Mutating a nanobody against a plasmid maintenance system killer protein

The target was the plasmid maintenance system killer from Chitinophaga barathri, possibly just one domain of it.

Target sequence: MIKSFRSKALRACWVDDNCYKLPQSILNKIRWILQIVDLAQAVPDDLCQLDLHPLKGNYKGYWSVKVNGNYRIVFTFINGNAYDVDYIDYH

Starting nanobody, numbered sequentially rather than by an antibody scheme: QVQLVESGGGLVQPGGSLRLSCVDSRSIVSTSVVNWYRQAPGKERELVAALSPAGRTKYADSVKGRFTISRDNAKNTVYLQMRDLKPEDTAVYYCNLPSYLLTSGSPWGQGTQVTVSS

All structures and outcomes here were computed, and none was checked by experiment.

The first design carried L51P in CDR2 and ranked far worse than the starting nanobody, which remained the template. L51 had only grazed the target's L39, and the mutant had no reliable pose. Proline lacks a backbone NH and restricts the chain, so it may have distorted CDR2.

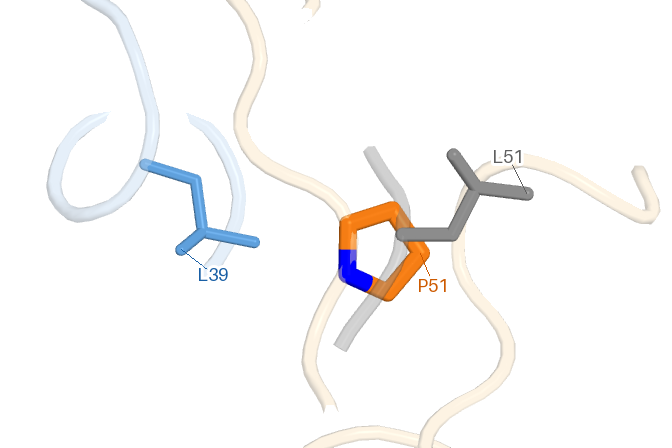
L51P is overlaid on the template's pose near target L39, with the old side chain gray, the new one orange and target residues blue. Throughout, dashed lines are the polar contacts of just the one model drawn; the description keeps to bonds found in a majority of the models.

Combining P53K, S99T and Y100L was predicted to be severely damaging. P53 had rested against the target's I36 and Q49, and Y100 against its N28, K29 and W32, while S99 was peripheral. No convincing complex emerged. Two packing rings had been removed together, so neither could be blamed alone.

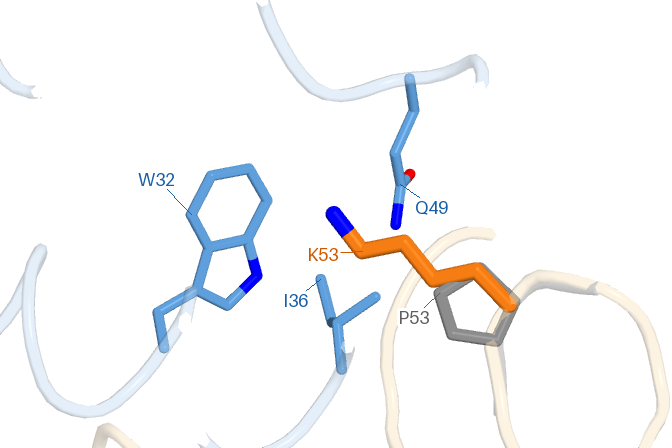
P53K is overlaid on the template's pose beside target W32, I36 and Q49.

With S32F, S99H and Y100F, the design again ranked far worse. The serines had made only glancing contact, S32 with the target's W32 and S99 with its N28 and R31. Two bulky replacements might have crowded the interface, but without a dependable pose this remained a guess.

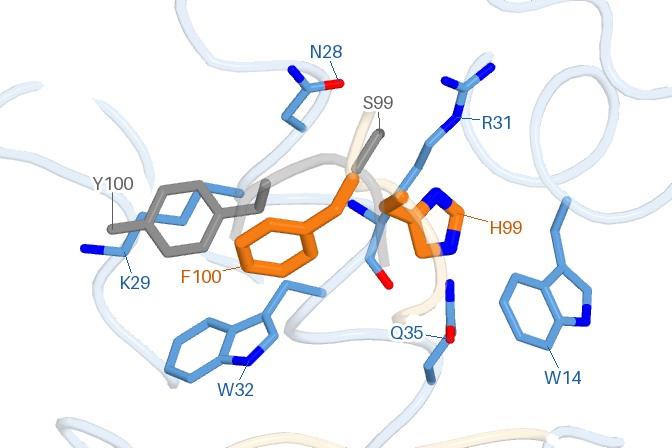
Y100F and S99H are overlaid on the template's pose near target N28, K29, R31 and W32.

A50L alone was expected to reduce affinity sharply. A50 had lain just within reach of the target's L39, and the mutant could not be placed with confidence. Leucine might seem a natural partner for another leucine, but there was probably too little room.

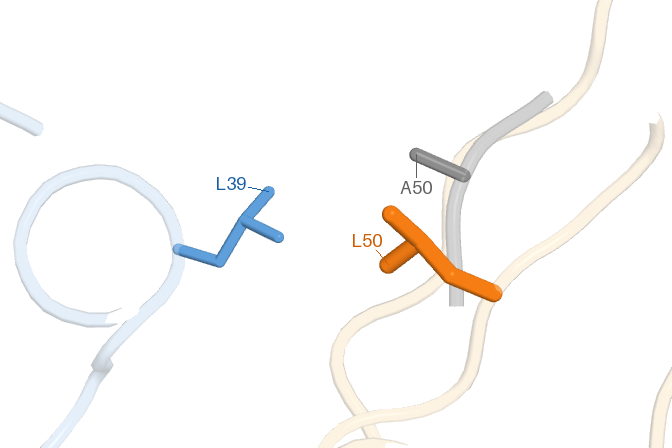
A50L is shown beside target L39.

A design joining A50L with A54I and Y100T also ranked far below the template, with no trustworthy pose. It put a branched hydrophobe where A54 had met the target's acidic D46, and it removed the ring of Y100. Since A50L had been as costly alone, little could be learned about the other two.

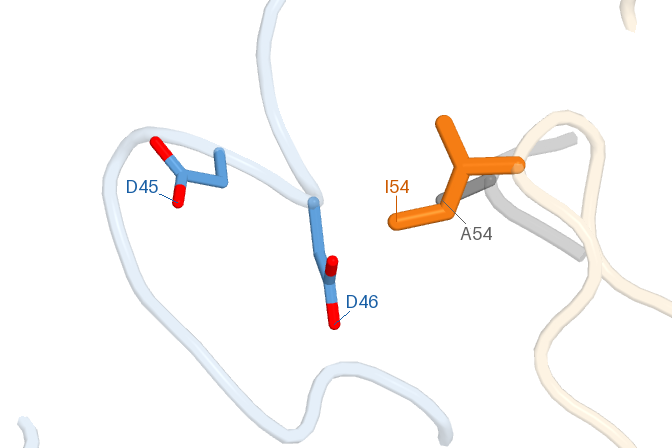
A54I is overlaid on the template's pose next to target D45 and D46.

S52N, P53M and Y100L together were expected to hurt badly. S52 had sat against the target's L39, and P53 against its I36 and Q49. Larger residues may not have fitted there, although the simultaneous loss of Y100 and an uncertain pose left the cause open.

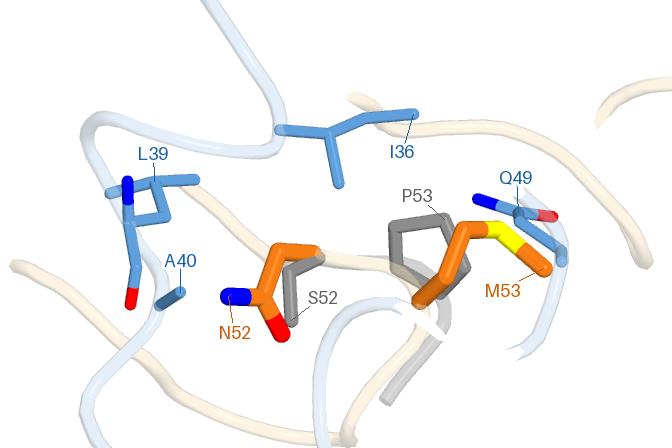
P53M and S52N are overlaid on the template's pose near target I36, L39 and Q49.

T31F, in CDR1, was predicted to be tolerated, ranking about level with the template, and was not kept. T31 had only brushed the target's W32, whereas F31 formed a backbone hydrogen bond to it. The aromatic ring itself brought no evident benefit.

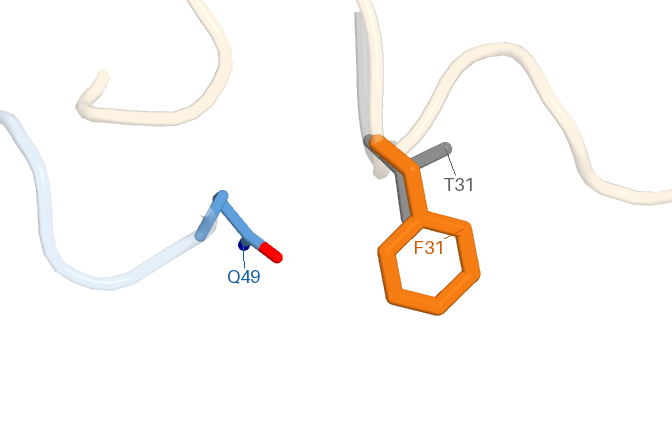
T31F is shown near target Q49.

K58R, in CDR2, made the modelled interaction much stronger. Lysine had simply leaned on the target's L39. Arginine preserved that contact and added both a salt bridge to the target's D38 and a hydrogen bond to its backbone. The charge was unchanged, so the gain probably came from the reach and multiple donors of the guanidinium group. This design became the template.

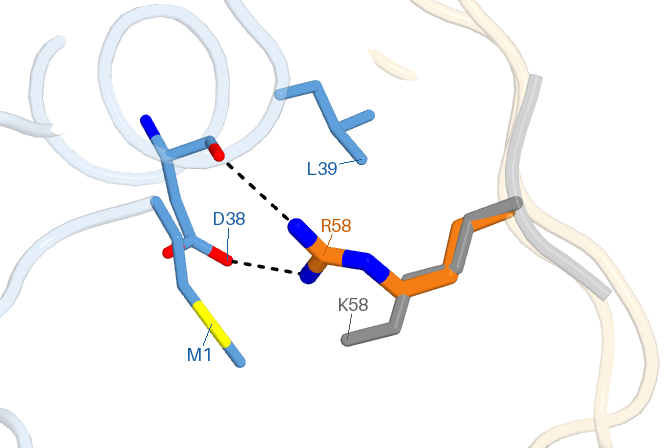
K58R is shown with target M1, D38 and L39.

R56Y was predicted to be highly damaging. R56 had lain along the target's Q41 and D46 and formed a salt bridge with D46, whereas the tyrosine mutant had no credible pose. A neutral ring could not replace that charge pairing and may also have fitted poorly.

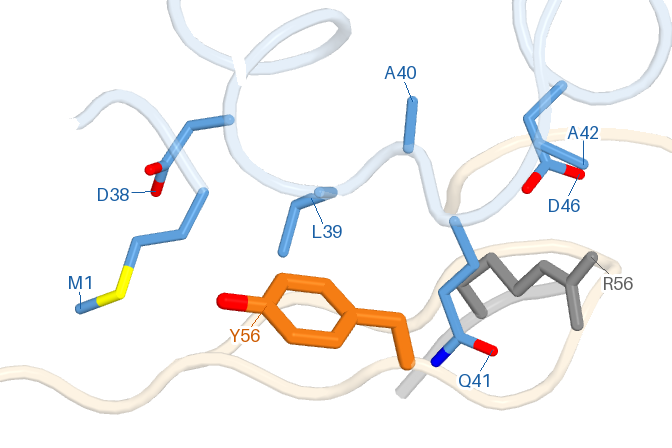
R56Y is shown among target residues including L39, Q41 and D46.

Next came A54S with P98L, a pair expected to enhance affinity greatly. S54 stayed against the target's D46, offering it a more polar neighbor. In CDR3, L98 retained proline's contacts with the helical target residues W32 and Q35 and also reached R31. Elsewhere, the binder's R58 gained packing against target D38, and its V33 lost touch with target L39. Fuller coverage of the helix may have helped, but neither mutation was tested alone. Both entered the template.

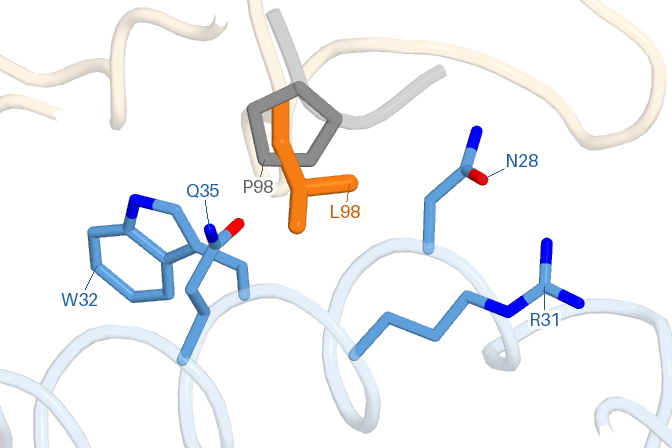
P98L is shown against target N28, R31, W32 and Q35.

The modelled interaction became much weaker with R58I and Y100F. I58 held on to the target's L39 but lost every contact with its M1 and D38, including the salt bridge and hydrogen bond. F100 covered the target's K29 and W32 just as tyrosine had, which made position 58 the likelier cause.

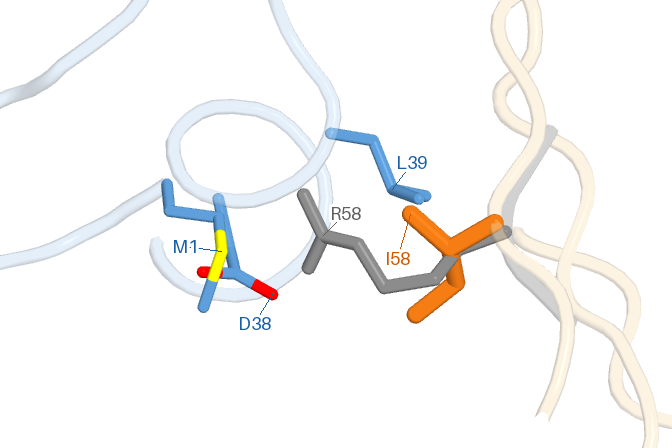
R58I is shown with target M1, D38 and L39.

R58K with Y100W ranked worse than the template. This time lysine did form a salt bridge with the target's D38, but it lacked arginine's hydrogen bond to the backbone and its packing on M1 and D38. W100 kept the contacts with target K29 and W32, and the binder's S54 gained a hydrogen bond to target D46. Although tryptophan could have contributed, the result suggested that positive charge supplied only part of arginine's value.

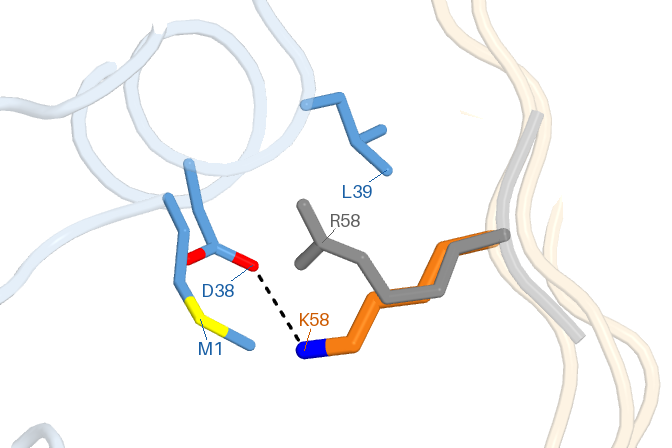
R58K is shown beside target M1, D38 and L39.

S104P, in CDR3, left the ranking essentially unchanged and was not adopted. Proline settled against the target's N28, which serine had hardly reached, but this small addition was apparently not enough to matter.

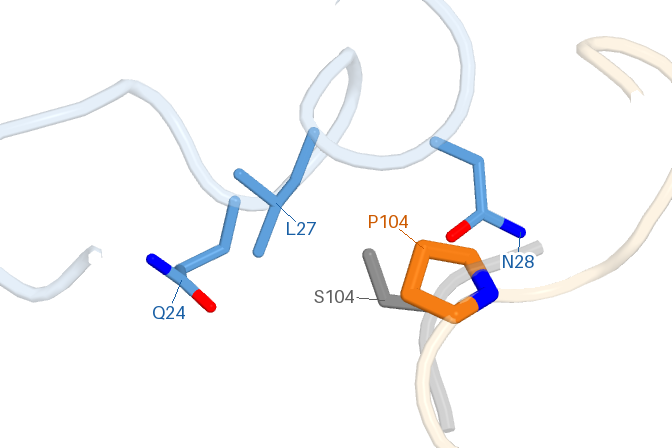
S104P is shown near target Q24, L27 and N28.

Bringing together L98N, S99H and S104P was predicted to be advantageous. L98 had offered only packing, while N98 hydrogen bonded to the target's Q35 and the backbone of its R31 and still touched W32. H99, like serine, stayed on the fringe. P104 now lay against target L27, N28 and R31. The binder also gained hydrogen bonds from S54 to target D46 and from the Y100 backbone to target N28. Because S104P alone had been neutral, the gain presumably needed at least one of the other mutations, perhaps the amide that suited the helix's polar groups. All three were carried into the template.

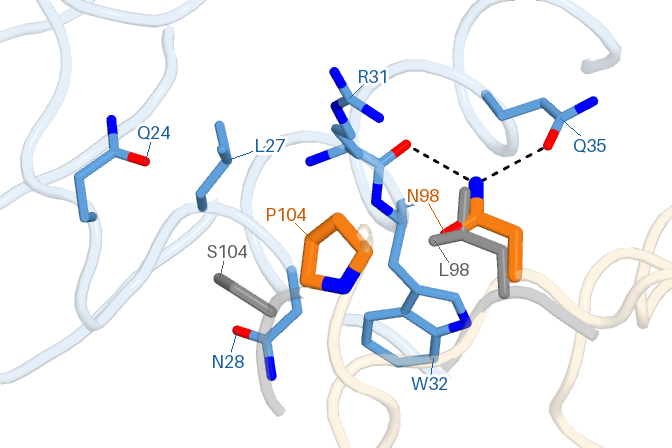
L98N and S104P are shown along target L27, N28, R31, W32 and Q35.

T31L with L101I was expected to hurt. L31 preserved the backbone hydrogen bond that T31 now made to the target's W32, but lost threonine's contact with Q49. I101 gave up leucine's faint contact with target N28. The binder's Y100 also lost its hydrogen bond to N28, and P104 slipped off target L27, suggesting that CDR3 had shifted.

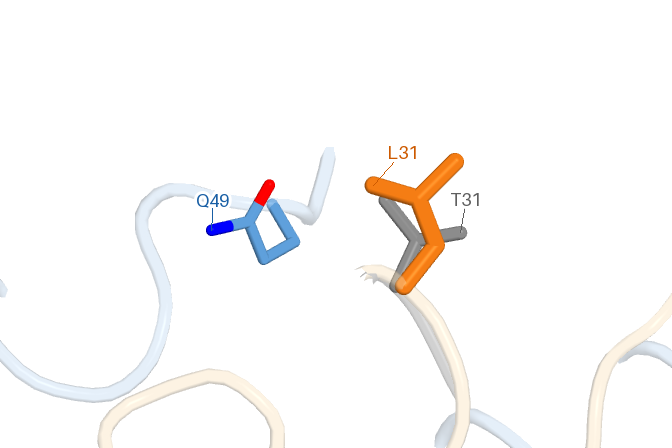
T31L is shown beside target Q49.

R56L was expected to reduce affinity. Leucine packed on the target's A40, Q41 and D46 but could not form the salt bridge. The binder's S54 came away from D46, and Y100 lost its hydrogen bond to target N28. As with tyrosine, the missing positive charge was a plausible cause.

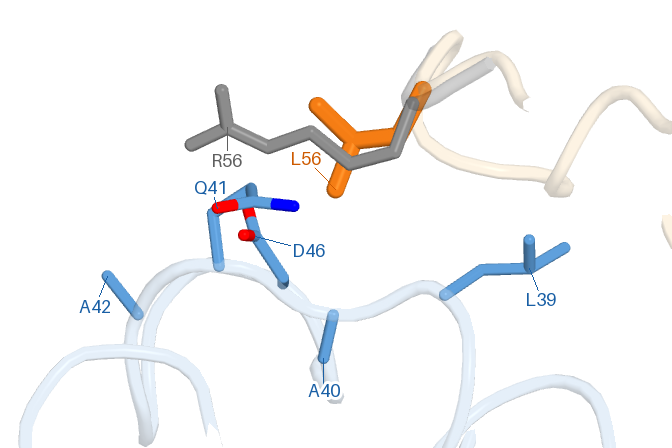
R56L is shown among target A40, Q41 and D46.

A design with P53S, S54G and R56H ranked far worse. S53 hydrogen bonded to the target's Q49 but gave up proline's packing on I36 and Q49, and G54 made no lasting contact. H56 touched target L39, Q41 and D46, with a hydrogen bond to D46 replacing the salt bridge. The binder's V33 also lost target I36. The new hydrogen bonds apparently could not offset the lost packing and charge, and a more flexible loop may have added to the cost.

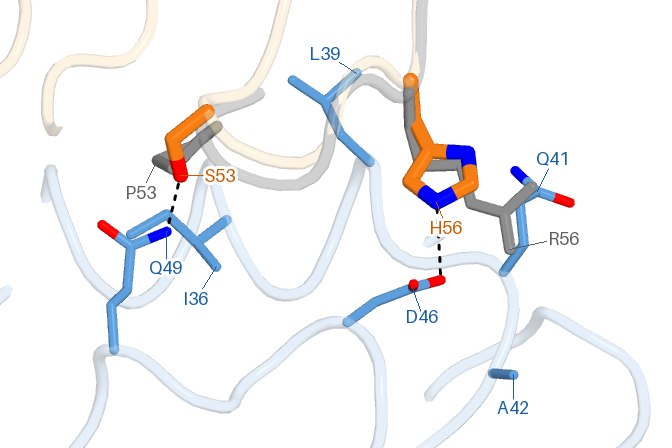
R56H and P53S are shown with target I36, L39, Q41, D46 and Q49.

The best design overall was therefore the template carrying A54S, K58R, P98N, S99H and S104P. It ranked far better than the start, and its interface was predicted with confidence.

Final sequence: QVQLVESGGGLVQPGGSLRLSCVDSRSIVSTSVVNWYRQAPGKERELVAALSPSGRTRYADSVKGRFTISRDNAKNTVYLQMRDLKPEDTAVYYCNLNHYLLTPGSPWGQGTQVTVSS

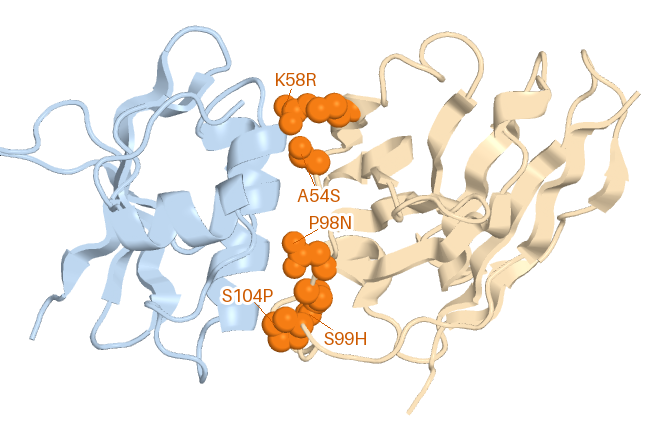
The final complex is shown with the target pale blue, the binder pale orange and the side chains that differ from the start as orange spheres.

For this target, the predictions favor two binder arginines, R56 paired with the target's D46 and R58 with the side chain and backbone of its D38. These have the clearest support, since single mutations tested both positions. Nearby, the favored design has compact residues: A50 and S52 against target L39, P53 against I36 and Q49, and S54 bonding to D46.

Along the target's helix, the predictions favor a mix of hydrogen bonding and packing, though individual contributions are less certain. The binder's N98 and N35 bond to target Q35, V33 covers Q35 and I36, and T31 meets W32 and Q49. An aromatic residue at binder position 100 lies on target K29 and W32, the CDR3 backbone bonds to N28, and P104 rests on L27, N28 and R31. The predictions argue against bulk at binder position 50, proline at 51 and replacing either arginine, even when the substitute offers extra contacts.